# Designing a minibinder against conjugal transfer protein TrbM

The target was conjugal transfer protein TrbM from Enterobacterales: MNNKFLTALLMSILAFSSTYAVADDSDPSVINQSVDANDPCTVFLCMAGKVRGETPSECSGPNKTFFKIVKKKKGKFKPSQTFDARKAFLGNCPSADPKEVSKILSKFGKVR

The starting binder was: MSEEQRRLKQRARQFILFFRRFAKRLGRKEAIPLFRSFFKSAARMLRANGLDEEADELEEFMAEA

A model of the two together, with the target as the first chain:
Amino acid sequence: MNNKFLTALLMSILAFSSTYAVADDSDPSVINQSVDANDPCTVFLCMAGKVRGETPSECSGPNKTFFKIVKKKKGKFKPSQTFDARKAFLGNCPSADPKEVSKILSKFGKVR
Amino acid sequence: MSEEQRRLKQRARQFILFFRRFAKRLGRKEAIPLFRSFFKSAARMLRANGLDEEADELEEFMAEA
Repeated sequence: MNNKFLTALLMSILAFSSTYAVADDSDPSVINQSVDANDPCTVFLCMAGKVRGETPSECSGPNKTFFKIVKKKKGKFKPSQTFDARKAFLGNCPSADPKEVSKILSKFGKVR
Repeated sequence: MSEEQRRLKQRARQFILFFRRFAKRLGRKEAIPLFRSFFKSAARMLRANGLDEEADELEEFMAEA
């Protein structure tokens, strides 16, 4: 009687442990949490969506990274220098279509 | 698995998630041209790092999209 009870308990523990171990590298929540909000390519894709009215929750961080790029002089916001800094940042993504970069900057390049 | 291999896998999965959201909301005709160069680059980098199976899966995803 006692041996059957212990055996059933061990099988349940092993099943859960196997599931957790397999999930470590392919866990969808880890993938979503591992989005590099500072990666220029991720920021580009998120901002290309924002131009089109698409702002998924995964883009909250990347969108914030784009708008955090601000240039000031004597405490005053500098739209042209901000535009150039944002252009340079998106330019660090070689896969970004220059036409799409231009659309992003036309709409958001000088906006705080 | 190396840190670079993990990063490349995460990047490819993230591109798929973004593509699915953009295609659902904006249509495939808008989404496909935006992502094509990203998927090609990601698959190339996966193969260069010994992740051929993952590169094949990404290329199959792109062909079905």

All structures and binding effects here were computed, and confirming them would take experiments.

1. As a result of methionine in place of Phe18, tryptophan in place of Leu26 and lysine in place of Glu30, the binder lost predicted affinity. On helix 1, Met18 traded target Cys46 and Cys59 for Leu45, and Trp26 traded target Glu54 for Ala48 and Gly49. On helix 2, the charge reversal removed a salt bridge to target Arg52. No substitution could be blamed alone, and the starting design remained the parent sequence, the basis for the next step.

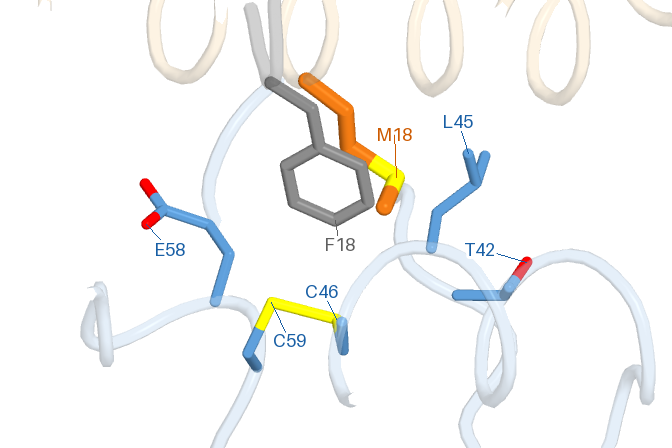
Methionine (orange) in place of Phe18 (gray), with target Thr42, Leu45, Cys46 and Cys59 in blue. Only one of the repeated predictions is pictured each time, with dashes for its possible hydrogen bonds; some don't hold up in repeat predictions, and the text doesn't count them.

2. Following substitution of phenylalanine in place of Met1, the binder was predicted to bind more weakly. This terminal loop residue had made no lasting target contact, and the variant could not be placed reliably, so contacts did not explain the loss. The parent sequence was kept.

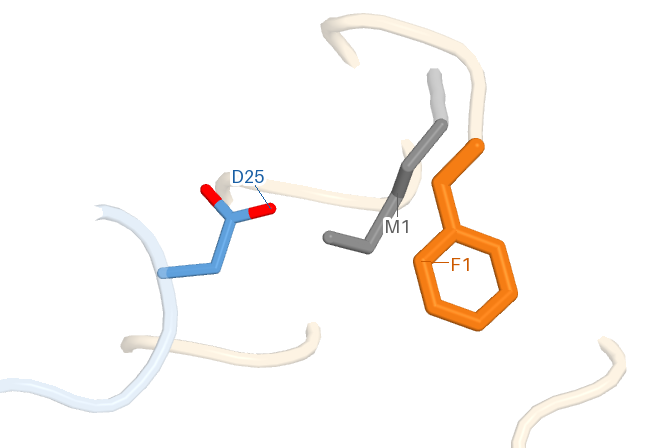
Phenylalanine in place of Met1, overlaid on the earlier pose, with target Asp25.

3. This step modeled tyrosine in place of Arg13 and threonine in place of Phe18, which appeared to impair binding severely. In the parent sequence, Arg13 rested on target Ile31, and Phe18 on target Thr42, Cys46 and Cys59. The variant had no dependable binding geometry and was dropped. Small, polar threonine may have covered that patch poorly, although its effect was not isolated.

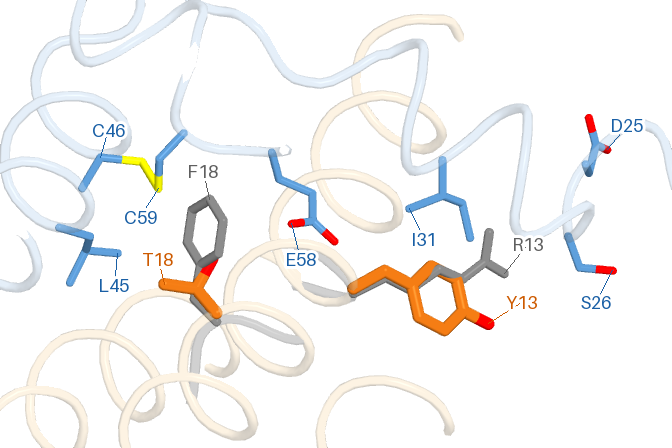
Threonine in place of Phe18 and tyrosine in place of Arg13, overlaid on the earlier pose, with target Ile31, Cys46 and Cys59.

4. Carrying leucine in place of Phe18, phenylalanine in place of Arg25 and arginine in place of Glu30, the binder was essentially unchanged in predicted binding. Salt bridges to target Glu54 and Arg52 disappeared, while Leu18 lay against target Val35, Leu45 and Cys46. New contacts from binder Gln14, Phe15 and Leu17 may have compensated. The parent sequence stayed.

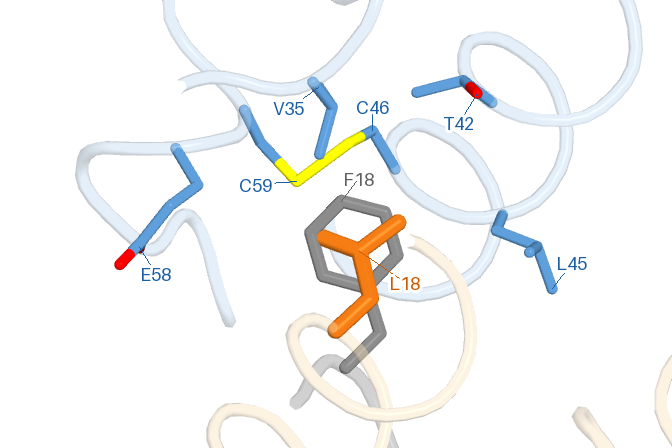
Leucine in place of Phe18, with target Val35, Leu45 and Cys46.

5. As a result of isoleucine in place of Phe38, predicted affinity rose greatly. This helix 2 residue kept target Phe44, Leu45 and Ser95 but gave up Cys41, Cys93 and Ala96, and binder Ser37 lost its hydrogen bond to the backbone of target Ser95. The fit of a compact, branched side chain apparently mattered more than the breadth of contact. The variant became the parent sequence.

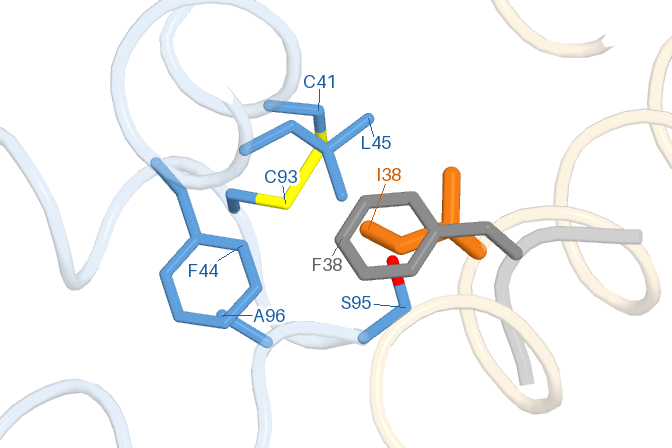
Isoleucine in place of Phe38, with target Phe44, Leu45 and Ser95.

6. Following substitution of asparagine in place of Gln10 and threonine in place of Gln14, the binder was predicted to bind more strongly. On helix 1, position 10 lost a faint contact with target Ser34, while position 14 stayed on target Val35. The binder shifted, bringing its Phe15, Phe18 and Arg20 against target Cys41, Leu45 and Leu9, respectively, so the benefit may have been indirect. Both substitutions were carried forward.

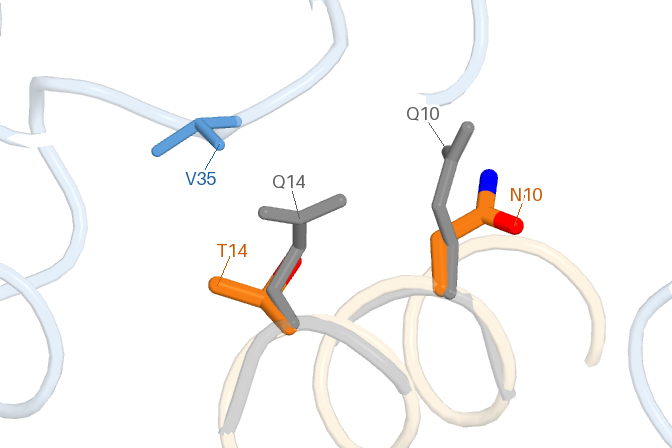
Threonine in place of Gln14 and asparagine in place of Gln10, with target Val35 and the old binder overlaid on the new pose.

7. The model here had tyrosine in place of Phe22, which appeared to leave binding largely unaffected. The ring, on helix 1, still met target Leu45, Gly49, Glu54 and Pro56, and a hydrogen bond formed to the Leu45 backbone. That bond may only have repaid the cost of stripping water from the hydroxyl. Phe22 was retained.

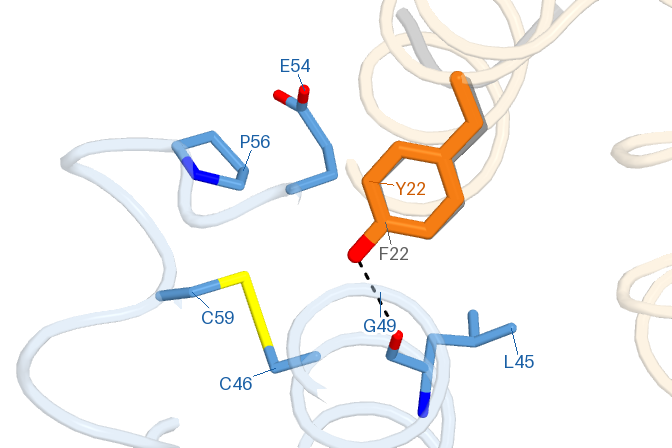
Tyrosine in place of Phe22, with target Leu45, Gly49, Glu54 and Pro56.

8. Carrying asparagine in place of Arg11, serine in place of Phe35 and histidine in place of its own Glu54, the binder was greatly impaired in predicted binding. Asn11 made a hydrogen bond to target Asp39 instead of a salt bridge, and Ser35 only grazed target Leu45. Position 54, on helix 3, had no stable contact before or after. Lost hydrophobic cover over Leu45 was a plausible cause, and the parent sequence stood.

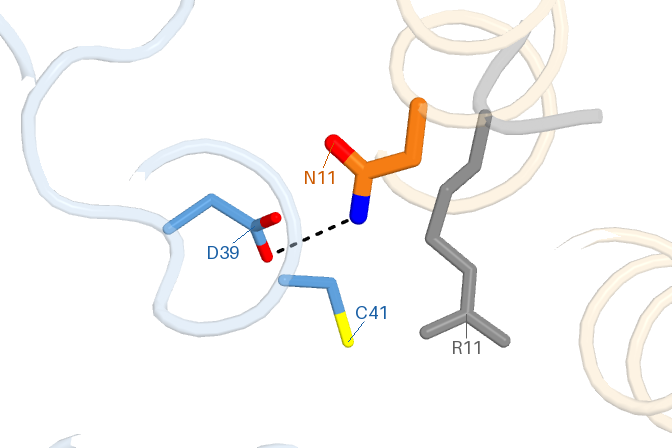
Asparagine in place of Arg11, with target Asp39 and Cys41.

9. With lysine in place of Arg13, predicted affinity was neither clearly gained nor lost. Arginine had merely brushed target Phe16 and Ile31, and lysine kept the charge without a persistent contact, suggesting a peripheral position. Arg13 stayed.

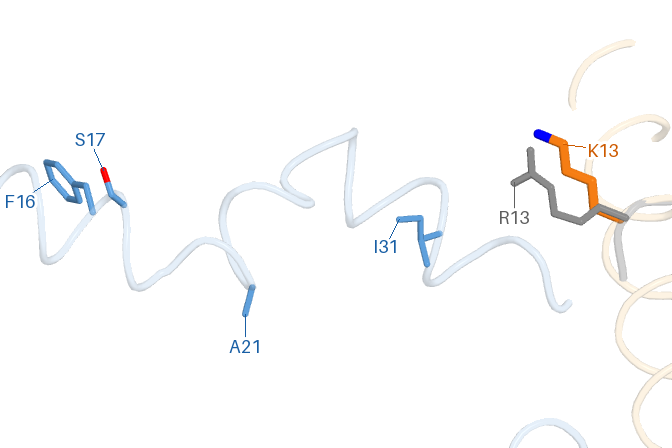
Lysine in place of Arg13, with target Phe16 and Ile31.

10. Following substitution of aspartate in place of Arg11, glutamine in place of Glu30 and isoleucine in place of Phe61, the binder was predicted to bind far more weakly. Salt bridges to target Asp39 and Arg52 vanished, as did helix 3 packing against target Phe5. Repulsion between Asp11 and target Asp39 may have contributed, but the effects were inseparable. None of the substitutions was kept.

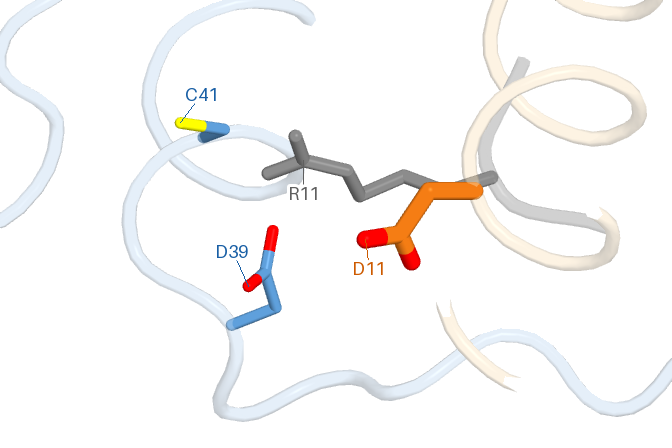
Aspartate in place of Arg11, with target Asp39 and Cys41.

11. This step modeled valine in place of Ile16, arginine in place of Leu17 and histidine in place of binder Glu54, which appeared to enhance binding. As the pose shifted, position 16 exchanged a glancing contact with target Leu9 for packing against target Tyr20, which His54 also grazed. Arg17 formed a salt bridge with target Glu58, where leucine had lacked a steady partner. Both charge pairing and packing could have helped, and all three substitutions entered the parent sequence.

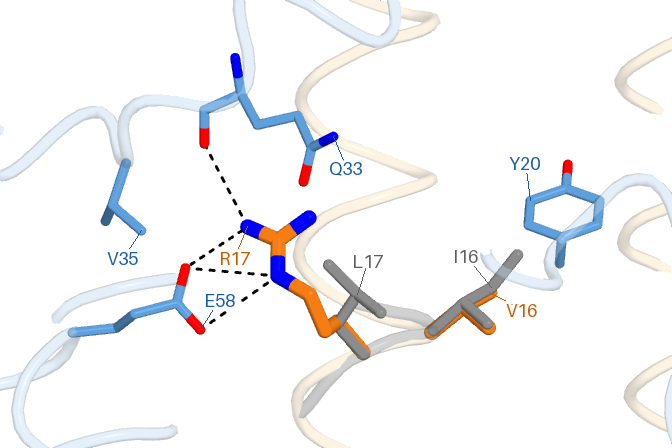
Arginine in place of Leu17 and valine in place of Ile16, with target Tyr20 and Glu58 and the old binder overlaid on the new pose.

12. Carrying phenylalanine in place of Ile38, the binder fell far below the parent sequence in predicted binding. The ring again reached target Cys93 and Ala96, but binder Arg11, Phe15 and Phe22 lost packing against target Asp39, Cys41 and Leu45, respectively. Its shape may have disturbed the seating of helix 1. Ile38 was retained.

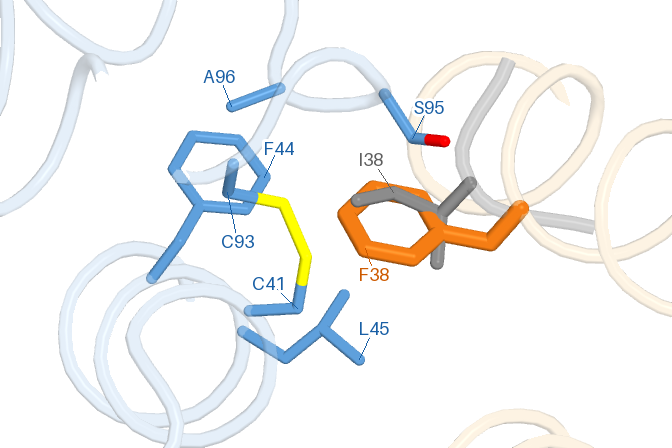
Phenylalanine in place of Ile38, with target Phe44, Leu45, Cys93 and Ala96.

13. With asparagine in place of Arg11, lysine in place of Ser37 and aspartate in place of His54, predicted affinity showed no real gain or loss. Asn11 replaced the salt bridge to target Asp39 with a hydrogen bond, Lys37 stayed against target Ser95, and Asp54 lost the light touch on target Tyr20. Tolerance of Asn11 here, and of His54 in step 11, pointed to Ser35 as the likely liability in step 8. The parent sequence was unchanged.

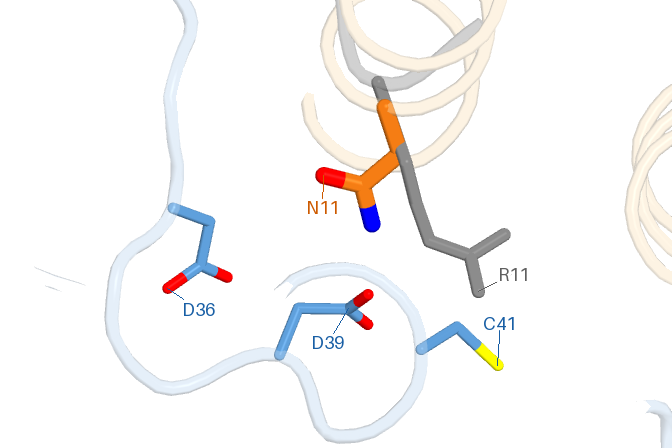
Asparagine in place of Arg11, with target Asp36, Asp39 and Cys41.

14. Following substitution of threonine in place of Asn10, histidine in place of Phe22 and methionine in place of Phe61, the binder was expected to bind more weakly. Thr10 gained target Ser34, and position 61 lost a marginal contact with target Phe16. His22 only skimmed target Leu45, Gly49 and Glu54 and no longer reached Pro56. The smaller, more polar ring probably suited this surface less well, though it was not tested alone. The variant was dropped.

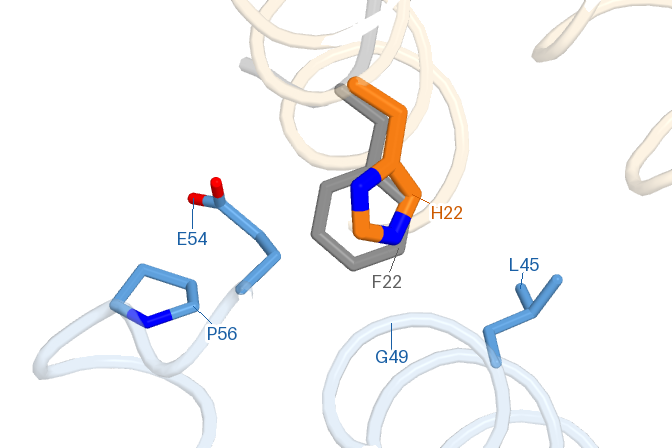
Histidine in place of Phe22, with target Leu45, Gly49, Glu54 and Pro56.

15. The modeled substitution was histidine in place of Arg13, and it appeared to leave binding about the same. Histidine settled against target Tyr20, whereas arginine had only brushed target Tyr20 and Asp24. Closer contact at this position brought no evident benefit, so Arg13 remained.

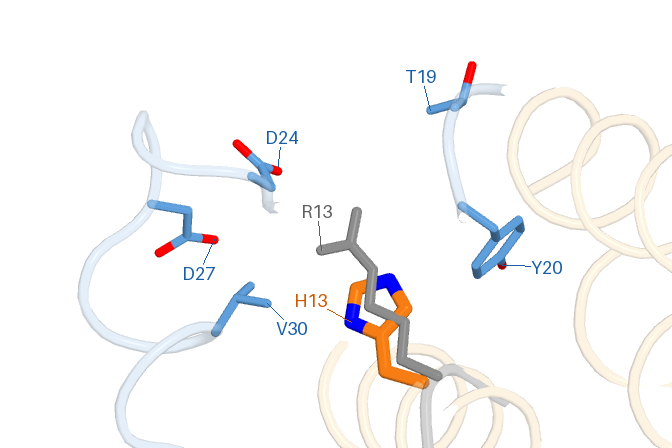
Histidine in place of Arg13, with target Tyr20 and Asp24.

16. Carrying methionine in place of Ile38, the binder was severely impaired in predicted binding. Methionine kept isoleucine's partners and added target Cys93, but binder Arg11 and Leu34 lost packing against target Asp39 and Arg52, respectively. As with phenylalanine, the hydrogen bond from Ser37 to target Ser95 returned without rescuing the design. The site seemed to prefer a short, beta-branched shape, and Ile38 stayed.

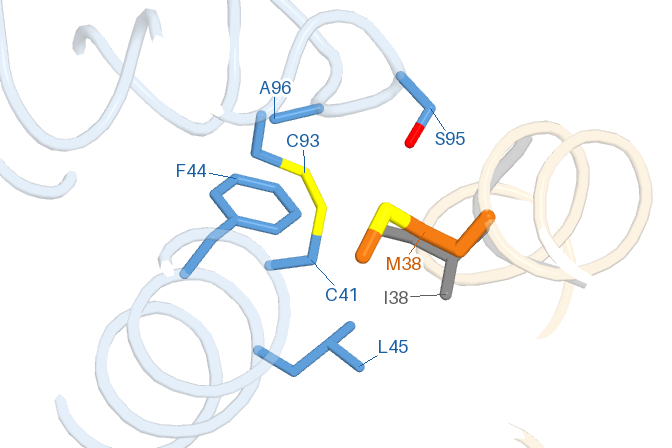
Methionine in place of Ile38, with target Cys41, Phe44, Leu45, Cys93 and Ser95.

The best design overall came from step 11 and was predicted to bind far better than the start. It carried Asn10, Thr14, Val16, Arg17, Ile38 and His54: MSEEQRRLKNRARTFVRFFRRFAKRLGRKEAIPLFRSIFKSAARMLRANGLDEHADELEEFMAEA

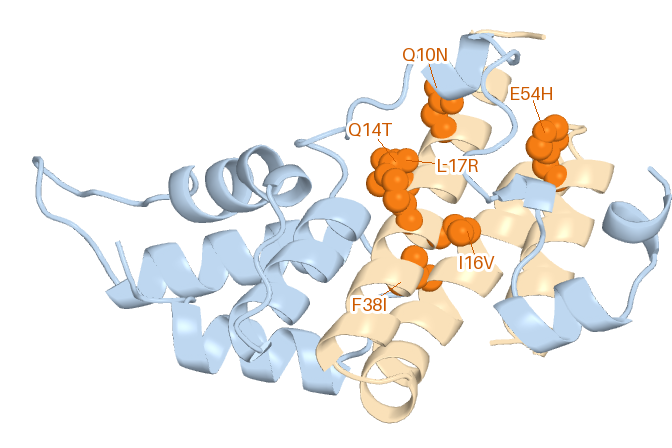
The final complex, with the target in pale blue, the binder in pale orange and side chains that differ from the start as orange spheres.

The predictions favored a hydrophobic core around target Leu45, supplied by binder Phe15, Phe18, Phe22, Phe35 and Ile38. The clearest preference was for isoleucine at 38 over phenylalanine or methionine. Position 22 accepted phenylalanine or tyrosine, and position 18 tolerated leucine in one combination. Designs with methionine or threonine at 18, histidine at 22 or serine at 35 fared worse, although each carried other substitutions.

Around that core, the favored design set Val16 against target Tyr20 and paired binder Arg11 with target Asp39, Arg17 with target Glu58, Arg21 and Arg25 with target Glu54, and Glu30 with target Arg52. Several of these salt bridges appeared dispensable, and position 13 accepted lysine or histidine. Overall, the predictions favored complementary charges at the rim, no aspartate facing target Asp39, and core side chains that were neither small and polar nor simply chosen for longer reach.